A tyrosine stands near the middle of this site, on one of the long helices of prefoldin subunit beta from a Euryarchaeota archaeon. Around it lie small nonpolar residues, glutamines and glutamates, with a phenylalanine toward one end and an arginine toward the other. The binder is an 86-residue minibinder with two helices. All structures here are computed, and each effect on binding comes from a calculation rather than an experiment.

Target: MSEERAVKIQQLAAELQSVAQQLSSLESQVRELEGTIGALEIQPEGRPVYRQRGPLLLEVDDRKELLLELQETLTTISSYVERISEDRDQIQKAYESEVEAFEQEG

Starting binder: SRRRRRRRRRRELRREIRRLRRKFARASQFHRRQLARYLRRILDSDGDDREELMRELRRFVRRFLRVNAQFQRMIDRAERELRELE

Predicted complex (target, then binder):
């Protein structure tokens, strides 16, 4: 019983660290995307905009369509960040609860 | 210029965030190793030794969570400042 709980505590600590690293990476991606959207919004009409596709740099035909695509991507990633943040909170609560139970058993 | 100073500050903040993430990873790994050691010691102990080790474990876990929160706050603060310089 106590050994099984000790294993669980170690698992939760590892999960907490893993999800915290994942969340940090996703938040960095959100910031980069927000910056890209901002840059596109201030680009003067008539100035060419390029997007990278593998080794190619391709001129964008429809900047309004690109902007909508990026905004949709931002919404999708931001929703995912919220879910991961909730997962982190739940994992932390479980970790604290398991430590408390382990303490009461000893 | 103002634009050049902003660009330099943004680069500095990006470097700081990467450094903080590395420190967080190293601190977390150290804490997990120490956690495993505490738990093994408790499982191998009895009597008064176990009771004292349980108190140490509780303090260690609280410190671990506090350190995690501190790193998250520092990274979040740096990321907010970076966004304000866009």
């Amino acid at each position: 019983m106590s050994e099984e709980r000790a294993v669980k505590i170690q698992q939760l600590a590892a999960e907490l660290q893993s999800v915290a690293q994942q969340l940090s990476s996703l938040e960095s991606q959100v910031r980069e995307l927000e910056g890209t959207i901002g840059a596109l919004e201030i680009q003067p009409e008539g100035r060419p905009v390029y997007r990278q596709r593998g080794p190619l740099l391709l001129e964008v035909d429809d900047r309004k369509e690109l902007l909508l695509e990026l905004q949709e991507t931002l919404t999708t990633i931001s929703s995912y960040v919220e879910r991961i943040s909730e997962d982190r909170d739940q994992i932390q609560k479980a970790y604290e609860s398991e430590v408390e139970a382990f303490e009461q058993e000893g | 210029s103002r634009r050049r100073r902003r660009r330099r500050r943004r680069r500095e903040l990006r470097r700081e965030i990467r450094r903080l993430r590395r420190k967080f990873a190293r601190a977390s790994q150290f804490h997990r190793r120490q956690l495993a050691r505490y738990l093994r010691r408790i499982l191998d102990s009895d009597g008064d030794d176990r009771e004292e080790l349980m108190r140490e474990l509780r303090r260690f876990v609280r410190r671990f969570l506090r350190v995690n929160a501190q790193f998250q706050r520092m990274i979040d603060r740096a990321e907010r400042e970076l966004r304000e310089l866009e």

Substitutions always refer to the binder. Each design is made from and compared with the reference, the best sequence so far, which is initially the starting binder.

Design 1 carries F64L, and predicted affinity is far lower. Binder F64, on the second helix, rests against target Y95; with leucine there, no reliable complex emerges. Leucine is still hydrophobic, so the larger, flat ring probably helps hold the starting pose.

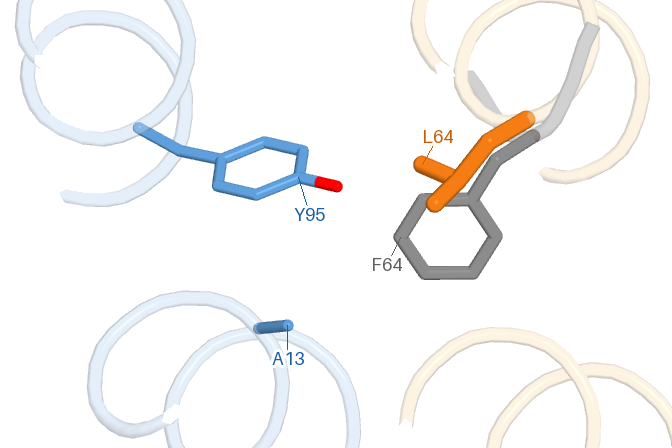
F64L laid onto the earlier pose near target A13 and Y95, with the old side chain gray, the new one orange and target residues blue. These views use one predicted model apiece and draw its polar contacts as dashes; some don't hold up in repeat predictions, and the text doesn't count them.

With design 2, R21Q/A36P/R40E/N68A, computed binding drops sharply. Binder R21 had hydrogen-bonded to target S24, while the other positions made little or no contact. The binder can no longer be placed with confidence, and no single cause can be identified.

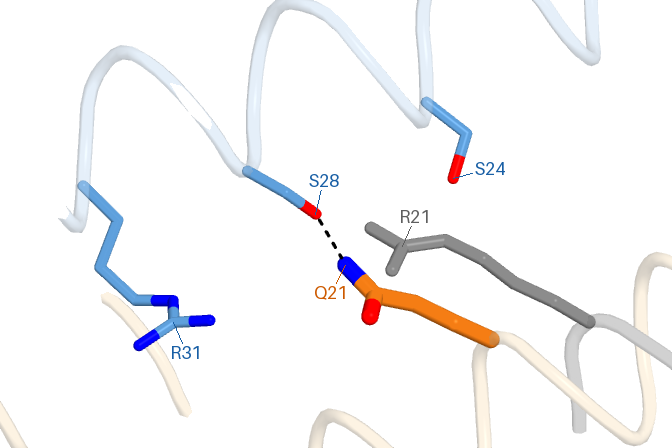
R21Q beside target S24, S28 and R31.

Design 3, A25K/L35E/L43F/V61P, also has much lower predicted affinity and no dependable pose. Binder L35 and V61 both packed against target Y95. A charge in that nonpolar contact and a proline within the second helix are each plausible culprits.

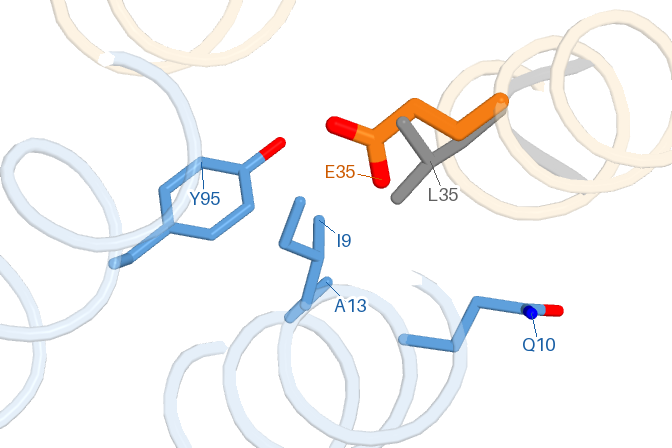
L35E laid onto the earlier pose among target I9, Q10, A13 and Y95.

In design 4, R32N, computed binding goes up by a large margin. The arginine, on the first helix, lay against target A13 and A14 and hydrogen-bonded to Q17. Asparagine keeps the Q17 bond and adds one to the backbone of A13, suggesting that a short amide fits this shallow surface well. The pose shifts too: binder R10 and R14 form salt bridges with target E34, and R14 with E27, while binder R21 loses its bond to target S24 and binder E79 its bridge to target R31. This becomes the reference.

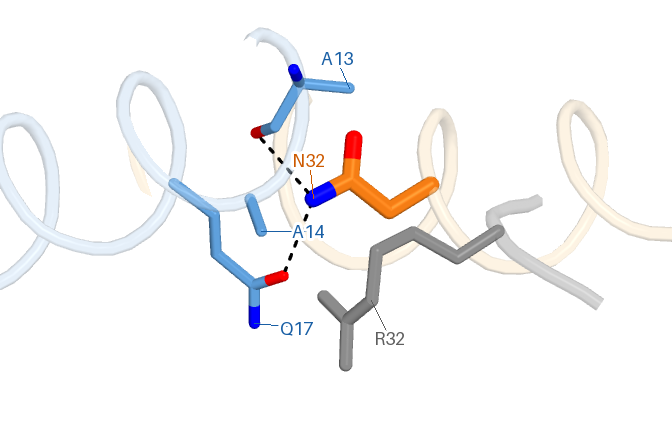
R32N against target A13, A14 and Q17.

Design 5 tries N32F, and predicted affinity is much lower. Phenylalanine cannot make the asparagine's hydrogen bonds to target A13 and Q17, and no trustworthy pose remains. This reference may depend on those bonds for its placement.

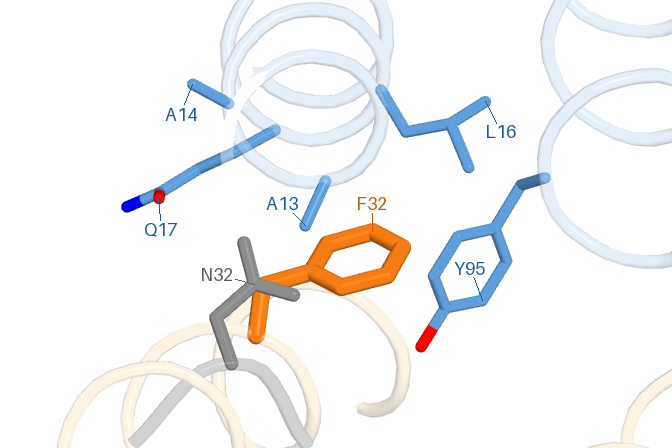
N32F near target A13, L16, Q17 and Y95.

For design 6, R18E/L35A/L39F/I42F, computed binding falls steeply. The substitutions shrink a side chain touching target I9 and Y95, enlarge those against target F102, and reverse a charge near target R31. Disturbed nonpolar packing could be responsible, but the resulting pose is too uncertain to tell.

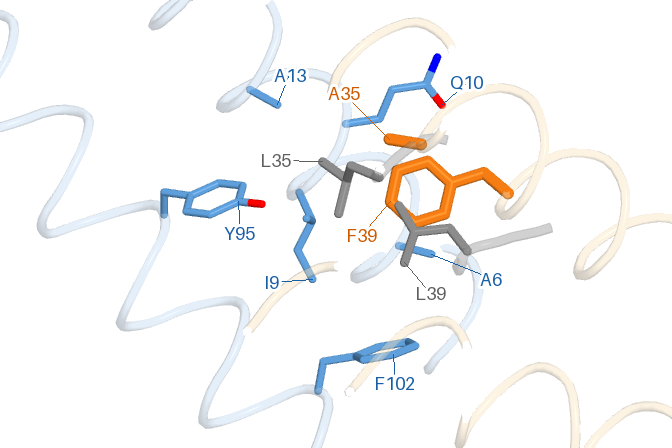
L39F and L35A among target A6, I9, Y95 and F102.

Design 7 combines A25L/H31L/N32Y/L65R, giving far lower predicted affinity. It removes the hydrogen bond from binder H31 to target Y95, along with the amide at binder position 32. Those losses may add up, though the model offers no firm complex to inspect.

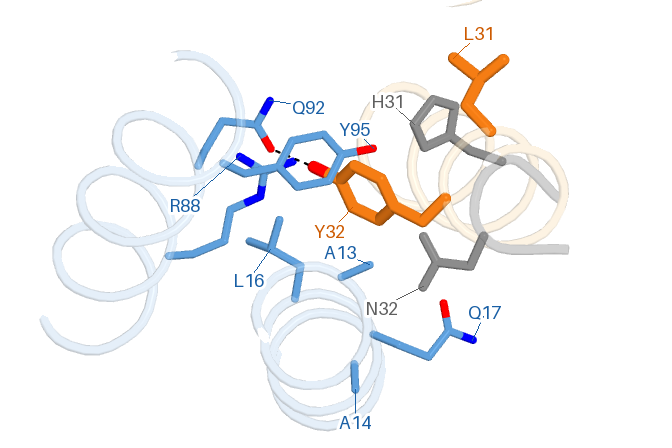
N32Y and H31L near target A13, Q17 and Y95.

Computed binding for design 8, R14A/N32G/L39D/L65I, goes down heavily, again without a credible pose. Binder R14 and N32 give up their polar contacts, and aspartate replaces a leucine packed against target A6, Q10 and F102. Burying that charge is likely costly, as is a flexible glycine in a helix.

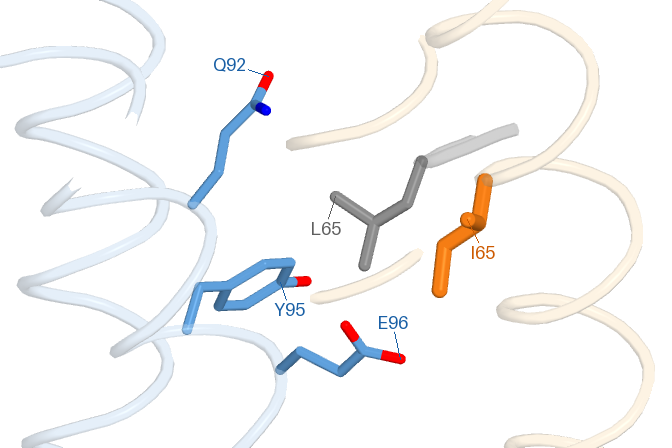
L65I laid onto the earlier pose beside target Q92, Y95 and E96.

Design 9, L35V/M54K/Q72E, has higher predicted affinity. Binder K54 packs against target F102 and E103 as methionine did, and adds a hydrogen bond to the F102 backbone. Binder E72 turns a hydrogen bond with target R88 into a salt bridge, whereas V35 only grazes target I9 and Y95. The pose shifts, and binder R10 and R14 lose their salt bridges. The new polar contacts may explain the gain, but neither is isolated. All three substitutions enter the reference.

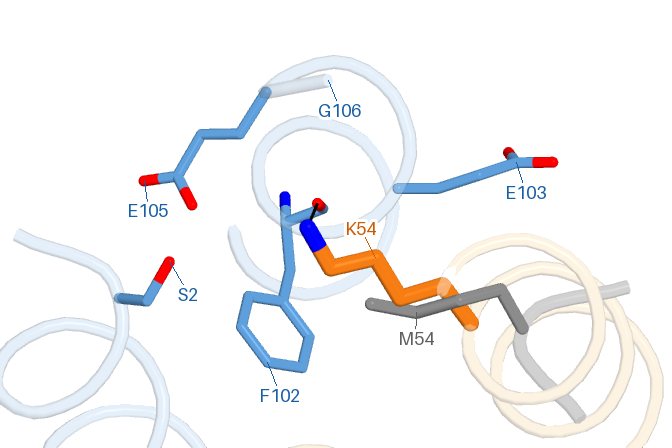
M54K beside target F102, E103, E105 and G106.

Design 10, S28E/L57F/L65F, leaves computed binding about level. Binder F57 extends its packing from target F102 to I9 and V99, and F65 adds target L16 and Y95 to Q92 and E96. Binder E28 makes only glancing contact, while K54 and R55 lose some packing. A broader interface brings no net benefit here, and the reference stays.

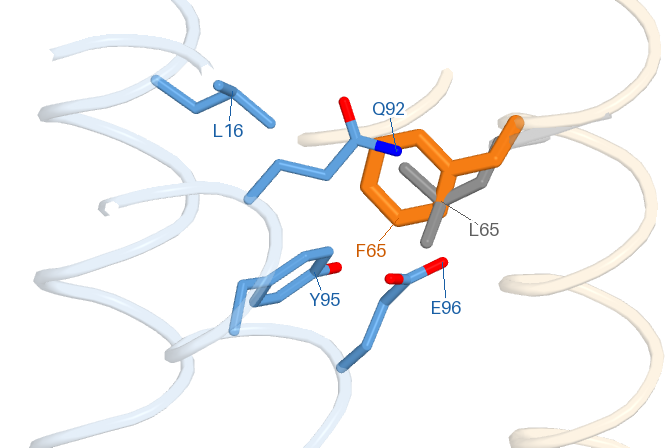
L65F among target L16, Q92, Y95 and E96.

With R50Y/R58E/L65R/E79A in design 11, predicted affinity is far lower and the docking is unresolved. Binder R58 had formed salt bridges with target E100 and E103, so glutamate there may be repelled. Binder E79 also gives up its bridge to target R31, which the reference had regained.

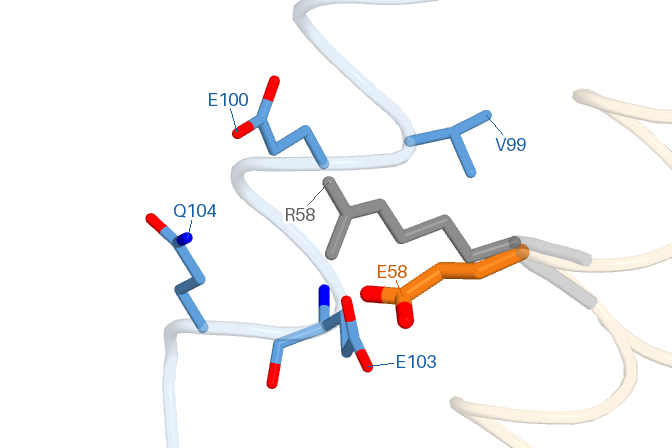
R58E laid onto the earlier pose near target V99, E100 and E103.

Design 12 introduces R58W/E72Y/L82F with little change in computed binding. Binder W58 and Y72 keep packing against the same target residues but forfeit the salt bridges, and F82 settles against target R31. Aromatic surface may compensate for the lost charge pairs, so those bridges appear dispensable in this combination.

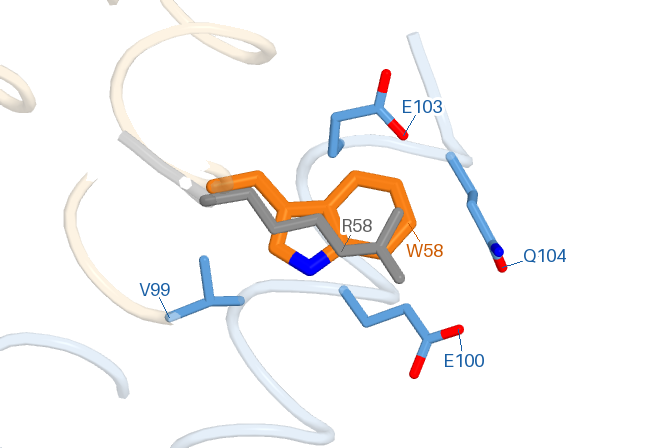
R58W against target V99, E100 and E103.

Predicted affinity for design 13, R83M, is essentially unchanged. Both side chains only brush target E34, so this end of the second helix seems to contribute little.

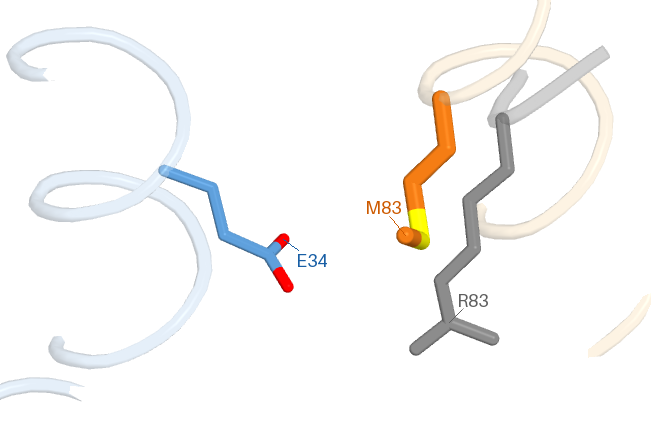
R83M beside target E34.

In design 14, R14L/R21Q/E51R/L65F, computed binding goes up. Binder R21 had paired with target E27 but sat close to the like charge of target R31; neutral glutamine instead hydrogen-bonds to target S24 and R31. Binder F65 again reaches target L16 and Y95, binder R51 and K54 pack against target G106, and L14 makes scant contact. Relief of repulsion is a reasonable explanation, although Q21 is not tested alone and also appeared in design 2. This set is carried forward as the reference.

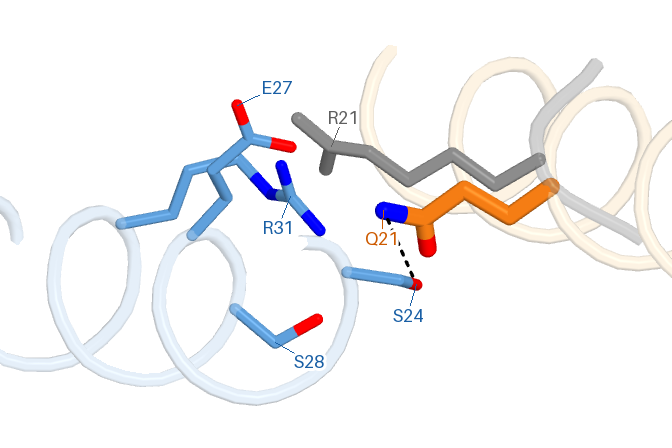
R21Q among target S24, E27, S28 and R31.

Design 15, N32F/A36P/E86R, has about the same predicted affinity. Binder F32 trades hydrogen bonds for packing on target A13, L16 and Q17, while P36 and R86 hardly engage the target. Unlike in design 5, the ring is tolerated, perhaps because the contacts gained since then steady the complex. Even a proline in the first helix is accommodated here.

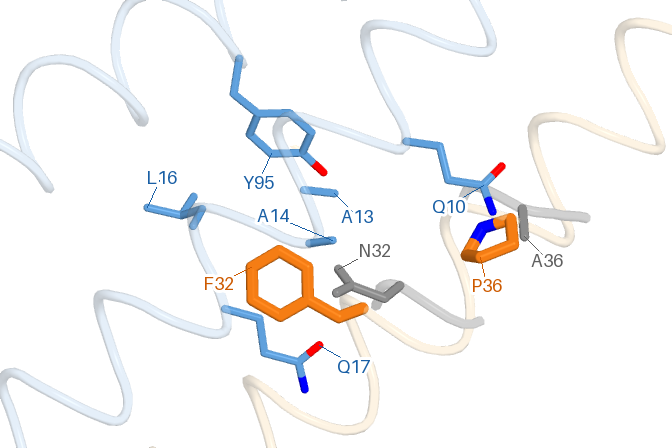
N32F and A36P near target Q10, A13, L16 and Q17.

Computed binding goes down in design 16, F24W/L43V/K54N/R58K. Binder W24 scarcely reaches target A20, V43 loses hold of target E3 and A6, and N54 retains only packing on target E103. Binder K58 preserves the salt bridges, but Q21 and N32 each lose a hydrogen bond. The cost may be spread across several loosened contacts.

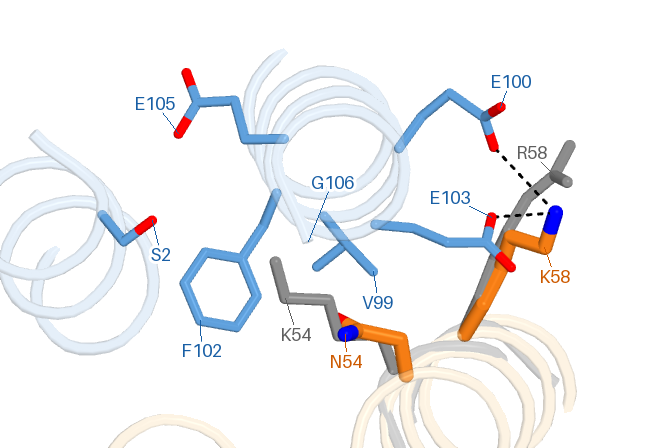
R58K and K54N near target V99, E100, F102 and E103.

Design 17 carries S28R/R51L/K54E/E79D, and predicted affinity is much lower. The binder adopts a different pose, with R28 bridging to target E96, E54 meeting target M1, and L51 and D79 making no steady contact. A negative charge at binder position 54 may suit the target's acidic C-terminal end poorly.

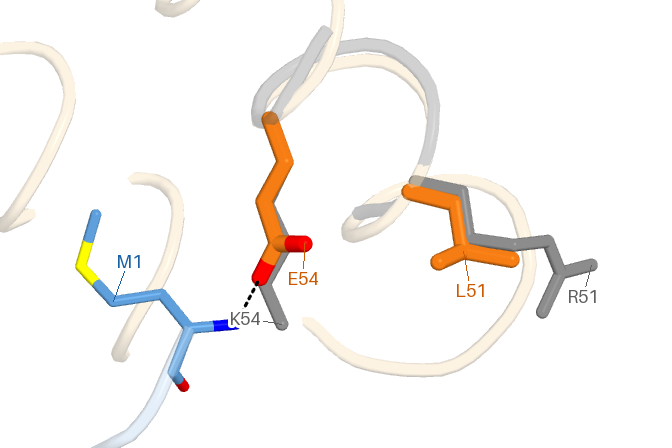
K54E and R51L near target M1, with the old binder laid onto the new pose.

For design 18, Q29N/N32F/E79D/E86R, computed binding holds roughly steady. Binder F32 packs against target A13, L16, Q17 and Y95, and N29 takes over hydrogen bonding to Q17. Binder D79 keeps the bridge to target R31, so the shorter acid is unlikely by itself to explain design 17.

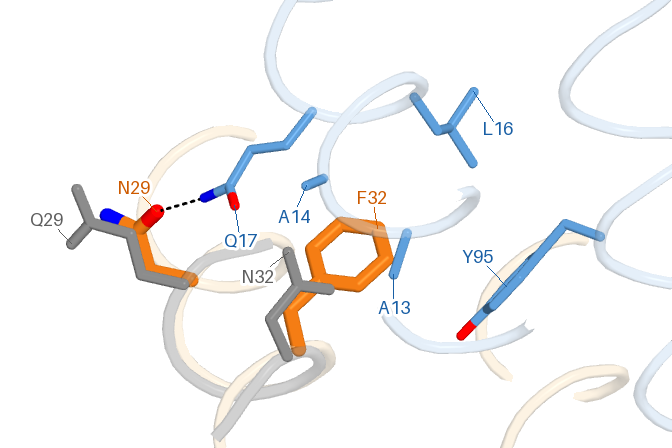
N32F and Q29N around target A13, L16, Q17 and Y95.

Design 19, K23R/K54A/F65L, shows no clear change in predicted affinity. Binder A54 loses the backbone bonds to target F102 and G106, L65 withdraws from target L16 and Y95, and R23 stays out of contact. A new hydrogen bond from binder R50 to target S2 might offset this, but neither K54 nor F65 looks essential.

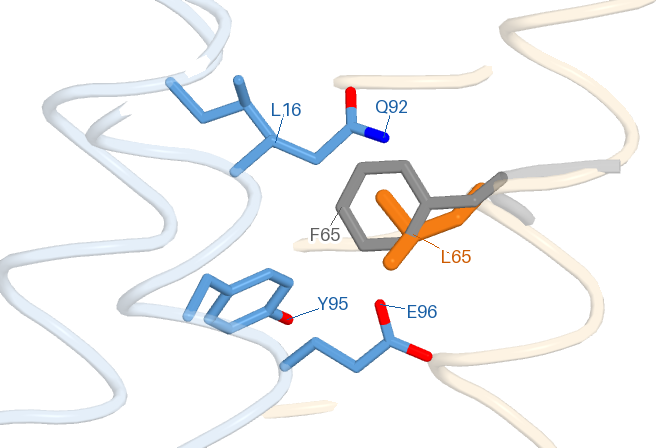
F65L beside target L16, Q92, Y95 and E96.

The best overall is design 14, with a confidently modelled interface and far higher predicted affinity than the start. It carries R14L/R21Q/R32N/L35V/E51R/M54K/L65F/Q72E.

Final binder: SRRRRRRRRRRELLREIRRLQRKFARASQFHNRQVARYLRRILDSDGDDRRELKRELRRFVRRFFRVNAQFERMIDRAERELRELE

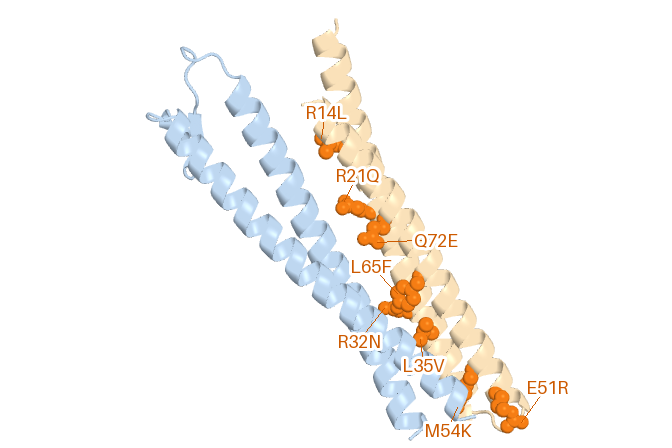
The final complex, with the target pale blue, the binder pale orange and side chains that differ from the start as orange spheres.

The predictions favor a nonpolar core with matched polar groups around it. Binder L39, I42 and L57 cover target F102, while binder V61 and F65 pack against target Y95 and H31 hydrogen-bonds to it. Keep binder F64, since leucine there undoes the starting pose; at position 65, either leucine or phenylalanine serves. The clearest single gain is asparagine at binder position 32, facing target A13 and Q17, although later designs tolerate phenylalanine.

Around that core, the models favor a neutral amide at binder position 21 near target R31, acids at binder 72 and 79 opposite target R88 and R31, and basic residues at binder 54 and 58 by the target's acidic end. These preferences come from combined substitutions, and some neutral replacements are tolerated. Avoid acids at binder 35, 39, 54 and 58, arginine at 65 and proline at 61: each appears only in designs with far lower predicted affinity, though none is tested alone.